# A helical minibinder against a bacterial putative transcriptional regulator

The starting design is a 64-residue minibinder whose two helices lie across helices, strands and a loop of its target, a putative transcriptional regulator from bacteria. Every structure and outcome here is computed, and none rests on measurement.

Target sequence: MVRNFPEPEIFTLNCPTQQVLDIIGNKWSVIVLYCLAYGSKRYTQIQRRIEGISQKVLTQTLRNLERNGLIERKTNLQSSVGIEYSLTVLGESLIETLLEIADWSRVNFEEVCTARDLYDENN

Starting binder sequence: SDEETNDIIDELIRKAVYVSDQAVDLLEAVGDDKEKREAIIEEHEPKIKAYLNAADYLDRKLNQ

Folding the sequences together gives this model.
């Protein structure tokens, strides 16, 4: 299949696309963004929602997403002691793209597994 | 080293989050009792701010 639109400029090291892929190329970054797509959450709520994430990895993931402007840390409006994380406007704009990956996975993962099983049987 | 500084920042953030979550849980337990709520905030808020301010300071220094 030949694409009928211009090849994107993504093959240069450190181009914007590759830099963004470095941010979201870690599955935990994407999973945390999915988690926050459904509303702001406290740290413990995020950890409980995401099976298998360690506190070390969650803290590092949140720092990286915050550093890159995709999430923000906010004090709860009703008290100064609550810490919540939420998507920024920039993070909201990215989540629409990321949700297409989740939908593709839901629809196509059985076919992916079938292809892998056939490959493994023939090798 | 930058790796050691990042570990310290992570630890400070986890401490702030722990104190924050404890405070929120206590506030939920006491409900609308204004005096008890004020005492919880007064006890926890300075600790939370101290940890976050320290983490933010180190994070800015690390990126200079």
């Amino acid at each position: 299949m030949v694409r009928n639109f211009p090849e994107p400029e993504i093959f240069t090291l450190n181009c914007p696309t590759q830099q963004v892929l470095d941010i979201i190329g870690n599955k935990w970054s994407v999973i945390v963004l999915y988690c926050l797509a459904y509303g702001s959450k406290r740290y413990t709520q995020i950890q409980r929602r995401i099976e298998g994430i360690s506190q070390k990895v969650l803290t590092q993931t949140l720092r990286n997403l915050e550093r890159n402007g995709l999430i923000e840390r906010k004090t709860n409006l009703q008290s100064s002691v609550g810490i919540e994380y939420s998507l920024t406007v920039l993070g909201e704009s990215l989540i629409e793209t990321l949700l297409e990956i989740a939908d593709w996975s839901r629809v196509n993962f059985e076919e992916v597994c079938t292809a892998r099983d056939l490959y493994d049987e023939n090798n | 080293s930058d790796e050691e500084t990042n570990d310290i920042i992570d630890e400070l953030i986890r401490k702030a989050v722990y104190v924050s979550d404890q405070a929120v849980d206590l506030l939920e337990a006491v409900g609308d009792d204004k005096e008890k709520r004020e005492a919880i905030i007064e006890e926890h808020e300075p600790k939370i701010k101290a940890y976050l301010n320290a983490a933010d300071y180190l994070d800015r220094k690390l990126n200079q």

Binder N6, I9, D10, I13 and D59 gather around target R63. Farther along the first helix, binder V17 meets target Y43, D21 pairs with target R42, and S20 hydrogen-bonds to the backbone of target V81 and I83. The second helix brings I41, I48 and L52 against that same loop. All edited positions belong to the binder.

## The target loop and its neighbouring strands

The first candidate combines S to G at position 1 with E to S at position 45, and the predicted change in binding is negligible. Position 1 has no lasting contact, and either side chain at 45 only grazes target S80 and V81. The starting design remains the running best.

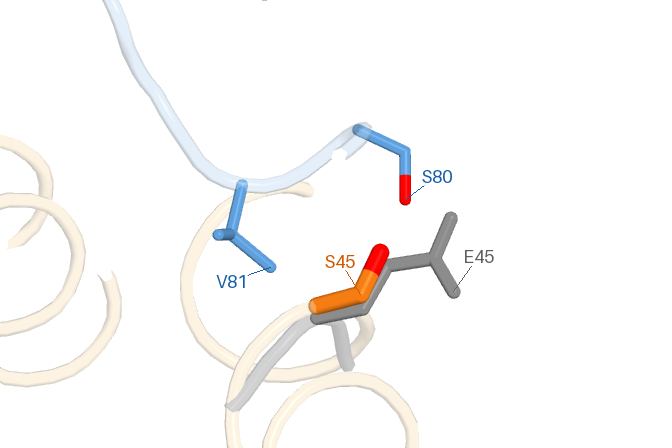
E to S at position 45 beside target S80 and V81, with the old side chain gray, the new one orange and target residues blue. The close-ups each come from a single predicted structure, whose polar contacts are dashed; the text follows the consensus of the predictions, so the two can differ.

With S to L at position 20 and D to W at position 59, predicted affinity is greatly diminished. No reliable pose emerges. Leucine may crowd the loop that serine bonded to, and tryptophan cannot keep the salt bridge to target R63, so either could be responsible.

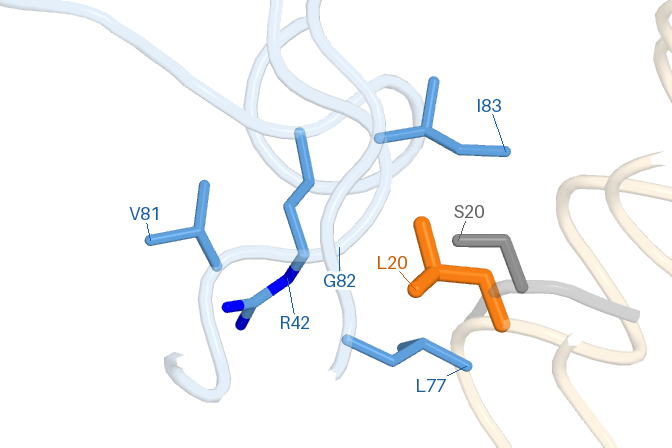
S to L at position 20, near target R42, V81, G82 and I83.

Built with S to T at position 20 and D to Y at position 21, the next candidate is predicted to be a far weaker binder. It cannot be placed with confidence. Threonine adds a branch beside the loop, while tyrosine removes the charge that paired with target R42.

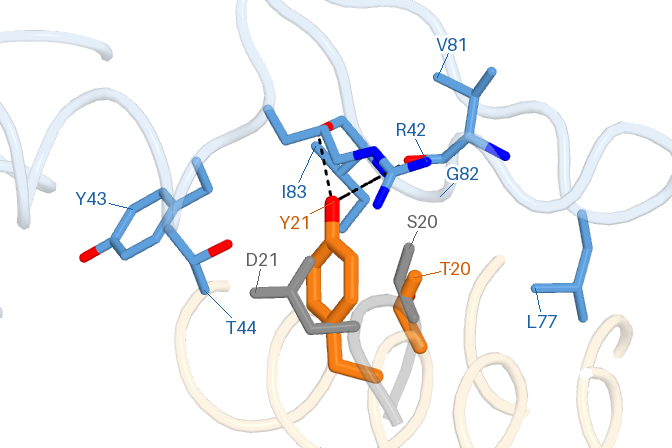
S to T at position 20 and D to Y at position 21, near target R42, T44, V81 and I83.

After I to Q at position 9 and L to W at position 52, modelled affinity stands far below that of the running best. Glutamine largely gives up isoleucine's packing against target R63. Tryptophan keeps target R73 and I83 and reaches Y85, but the binder shifts, losing backbone hydrogen bonds involving target R63 and V81. The new packing apparently fails to compensate.

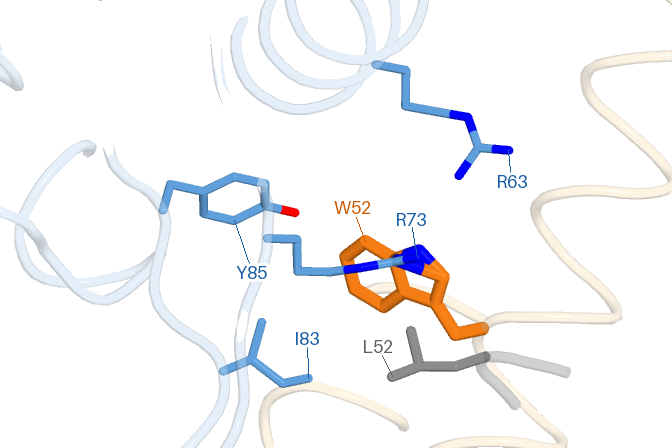
L to W at position 52, near target R73, I83 and Y85.

## The Q55 patch and the loop's flanks

For R to D at position 14 with A to H at position 39, computed binding is essentially unchanged. Arginine only brushes the target, whereas aspartate rests against target Q55 and T59 and hydrogen-bonds to the latter. The cost of stripping water from a carboxylate may offset this gain. Position 39 stays out of the interface.

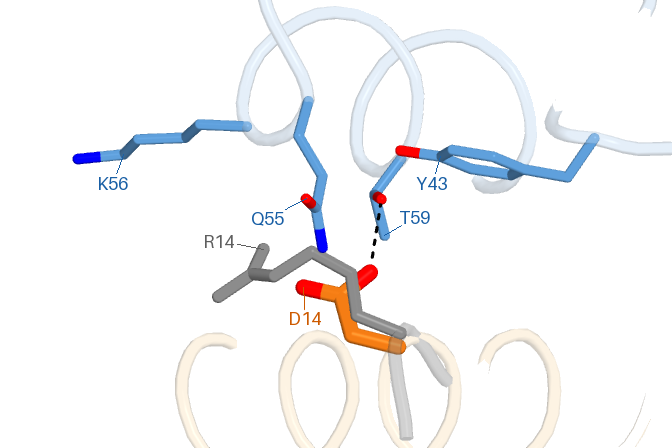
R to D at position 14, near target Y43, Q55, K56 and T59.

With L to N at position 27 and E to Y at position 45, predicted affinity is diminished. Position 27 remains marginal, and tyrosine reaches target L77 where glutamate skimmed S80 and V81. Elsewhere, binder D21 loses its hydrogen bond to target T44, which may contribute.

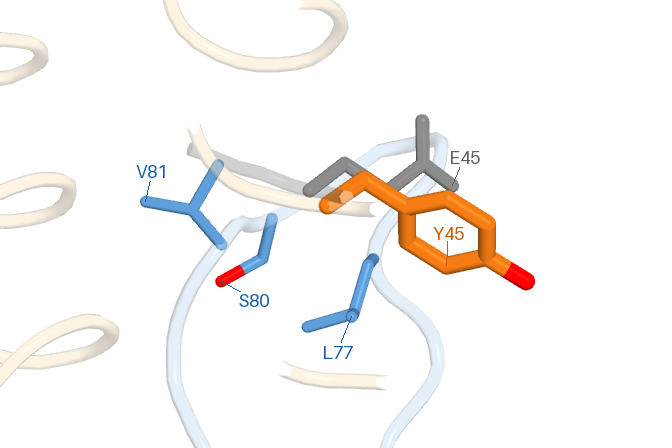
E to Y at position 45, near target L77, S80 and V81.

The candidate carrying A to Y at position 16 and S to M at position 20 is modelled as a far weaker binder. Two small residues beside target I83 become large, and no dependable pose results. Crowding is a plausible cause.

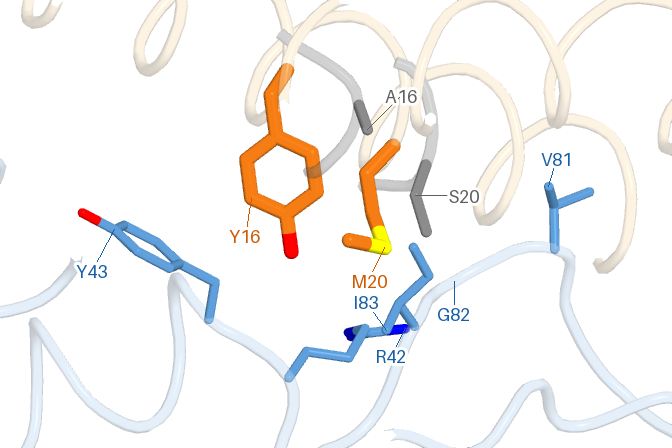
A to Y at position 16 and S to M at position 20, near target Y43, V81, G82 and I83.

After D to S at position 10 and S to A at position 20, expected affinity is about level with the running best. Binder S10 keeps target T59 but loses Q60 and R63, and binder D21 releases target R42 and T44. Alanine gives up the loop hydrogen bonds yet nestles against target G82 and I83, while new packing forms at target L77 and S80. Small size may therefore matter more at position 20 than the hydroxyl.

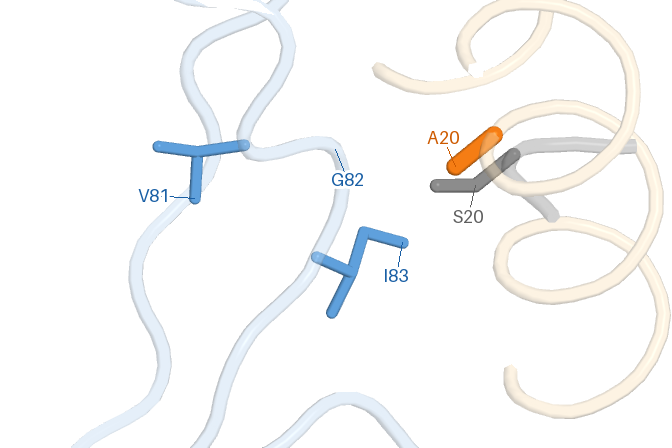
S to A at position 20, near target V81, G82 and I83.

For N to E at position 6 with I to F at position 41, the predicted change in binding is a decrease. Glutamate replaces hydrogen bonds to target R63 with a salt bridge, and phenylalanine lies against target L77 and Q78 instead of V81. Either exchange could be the costly one.

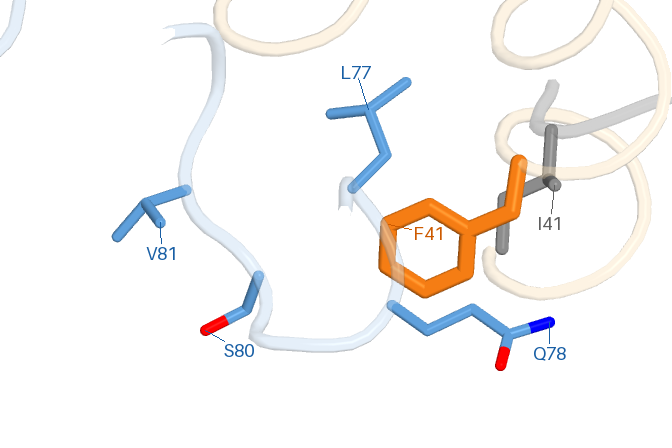
I to F at position 41, near target L77, Q78, S80 and V81.

With R to L at position 14, predicted affinity improves. Leucine settles against target Y43 and Q55, which arginine only skimmed. A compact nonpolar side chain probably covers this patch better, and it removes a positive charge near target K56. This candidate becomes the running best.

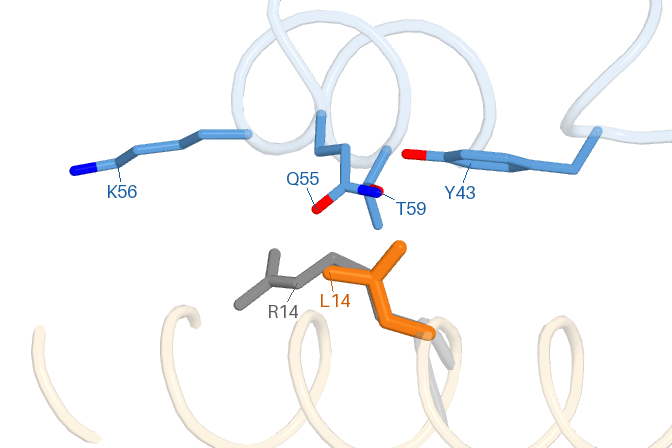
R to L at position 14, near target Y43, Q55, K56 and T59.

## The second helix along the loop

Built on the L14 design, the candidate with E to D at position 45 and L to F at position 62 is predicted to be neither stronger nor weaker. In the running best, binder E45 now hydrogen-bonds to target S80. The shorter aspartate bonds to that residue's backbone and touches target S79, while position 62 stays clear. Added packing by binder V17 may balance the lost salt bridge between binder D56 and target R73.

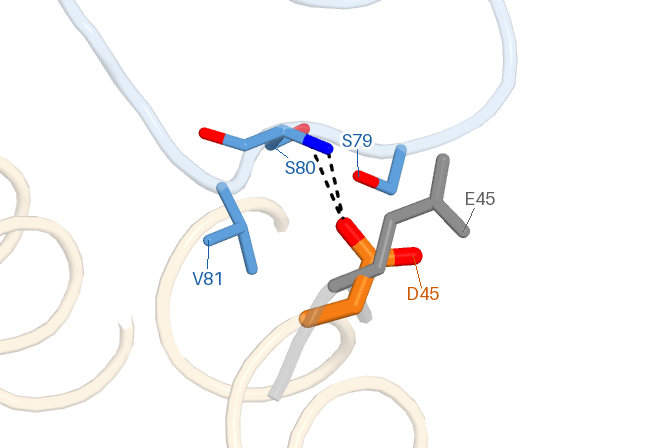
E to D at position 45, near target S79, S80 and V81.

After E to S at position 45 alone, computed affinity stands level with the running best. The hydrogen bond to target S80 disappears, which suggests that it contributes little.

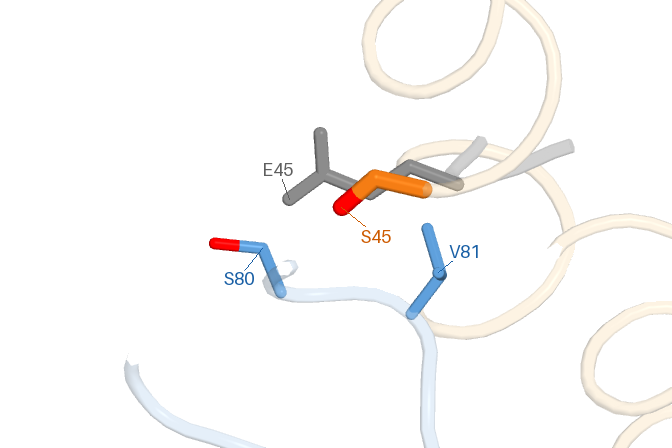
E to S at position 45, near target S80 and V81.

Pairing E to S at position 45 with N to Y at position 63 brings no appreciable change in predicted binding. Serine again lets go of target S80. Tyrosine leans on target R67, which asparagine scarcely reached, without evident benefit.

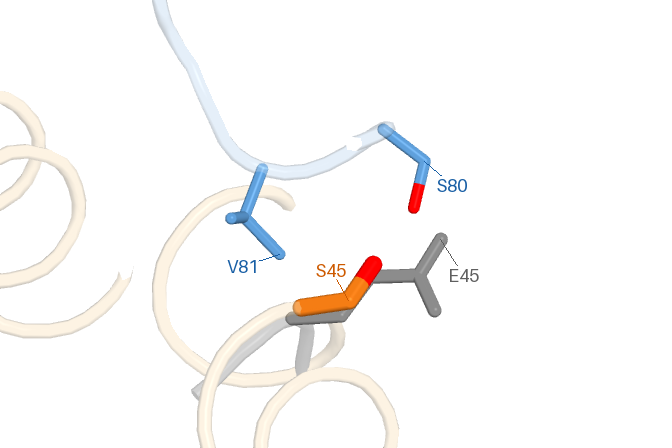
E to S at position 45, with target S80 and V81 alongside.

With V to T at position 24 and I to D at position 48, modelled affinity is diminished. Threonine makes closer contact with target R42, but aspartate abandons isoleucine's packing against target V81. A charge probably suits this nonpolar spot poorly, although the paired edits leave the cause uncertain.

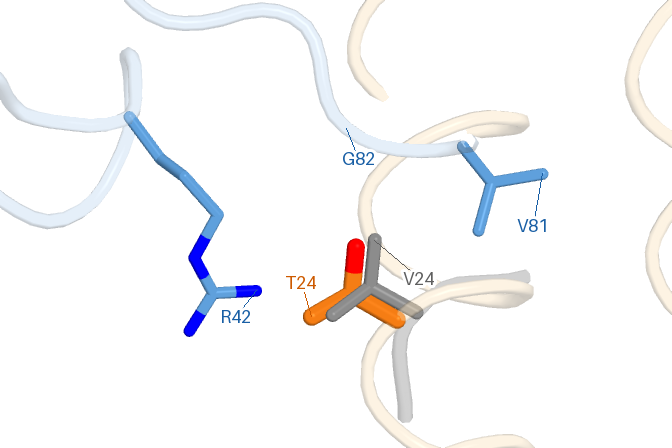
V to T at position 24, near target R42, V81 and G82.

## The target's helical face and R42

The candidate with L to V at position 14 and N to H at position 63 is predicted to be the stronger binder. Valine keeps target Q55 but leaves Y43, while histidine both lies against target R67 and hydrogen-bonds to it. Binder V17, D21 and E45 also gain packing. Neither edit can be credited alone, and both pass into the running best.

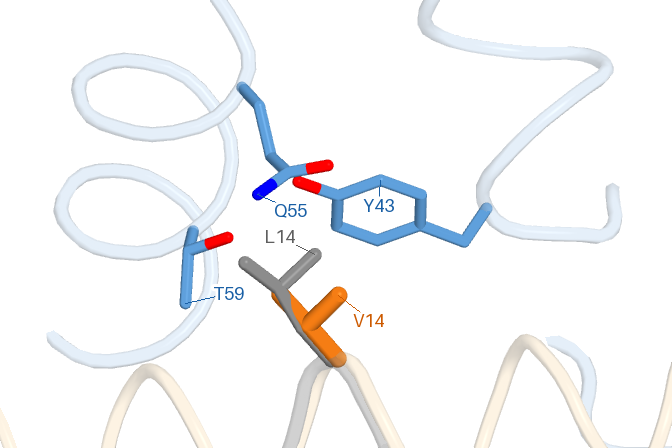
L to V at position 14, near target Y43, Q55 and T59.

After N to Q at position 6 and D to N at position 21, expected affinity stands below that of the running best. The longer glutamine loses the hydrogen bond to target R63. Neutral asparagine loses the salt bridge to target R42 and the hydrogen bond to T44, and the binder shifts. Even conservative edits can evidently upset contacts that depend on reach and charge.

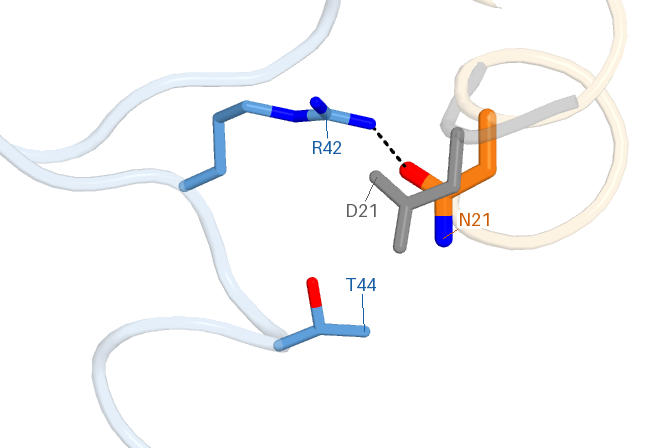
D to N at position 21, near target R42 and T44.

For D to N at position 10 with D to E at position 59, the predicted change in binding is an increase. Asparagine trades a salt bridge to target R63 for hydrogen bonds to target Q60 and R63, while glutamate preserves position 59's salt bridge to that arginine. Binder A23 and L27 gain packing on target L77, although hydrogen bonds to target V81 and T44 lapse. An amide and a longer acid may together fit this site better. Both edits are kept.

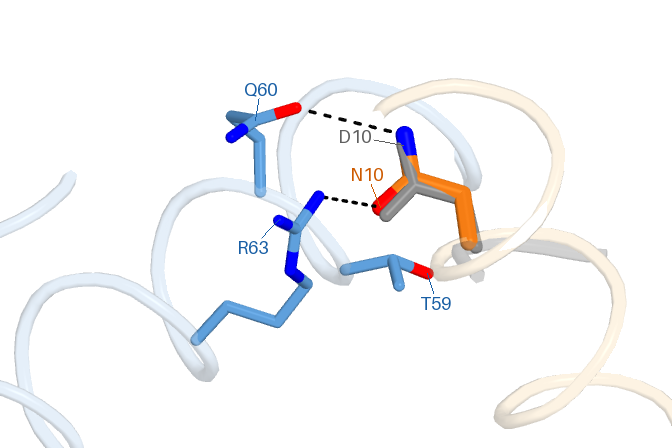
D to N at position 10, near target T59, Q60 and R63.

## The whole interface

This last candidate is the best overall, with a confidently modelled interface and far better predicted binding than the start. Its net edits are D to N at position 10, R to V at position 14, D to E at position 59 and N to H at position 63.

Final binder sequence: SDEETNDIINELIVKAVYVSDQAVDLLEAVGDDKEKREAIIEEHEPKIKAYLNAADYLERKLHQ

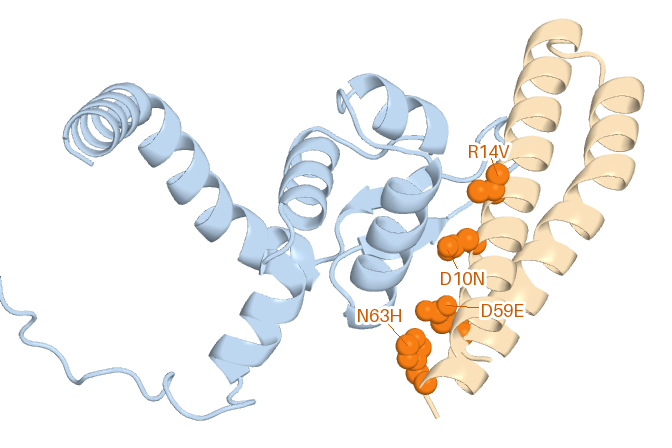
The final complex, with the target pale blue, the binder pale orange and side chains that differ from the start as orange spheres.

Around target Q60 and R63, the predictions favor short amides at binder positions 6 and 10, an acid at 59, and nonpolar support from binder I9 and I13. They favor leucine or valine at 14 against target Q55, with binder V17 on target Y43 and binder H63 on target R67. Acids at binder 21 and 56 pair with target R42 and R73.

At the target loop, the favored arrangement is serine or alanine at binder position 20, surrounded by nonpolar binder A23, L27, I41, I48 and L52, with binder R37 hydrogen-bonding to target Q78 and S80. Position 45 accepts serine or either acid.

The warnings all come from paired edits, so each is provisional. The predictions argue against anything larger than serine at 20, removing the acid at 21, lengthening the side chain at 6, placing polar residues at 9, 27 or 48, and adding bulky aromatics at 16, 41, 45, 52 or 59.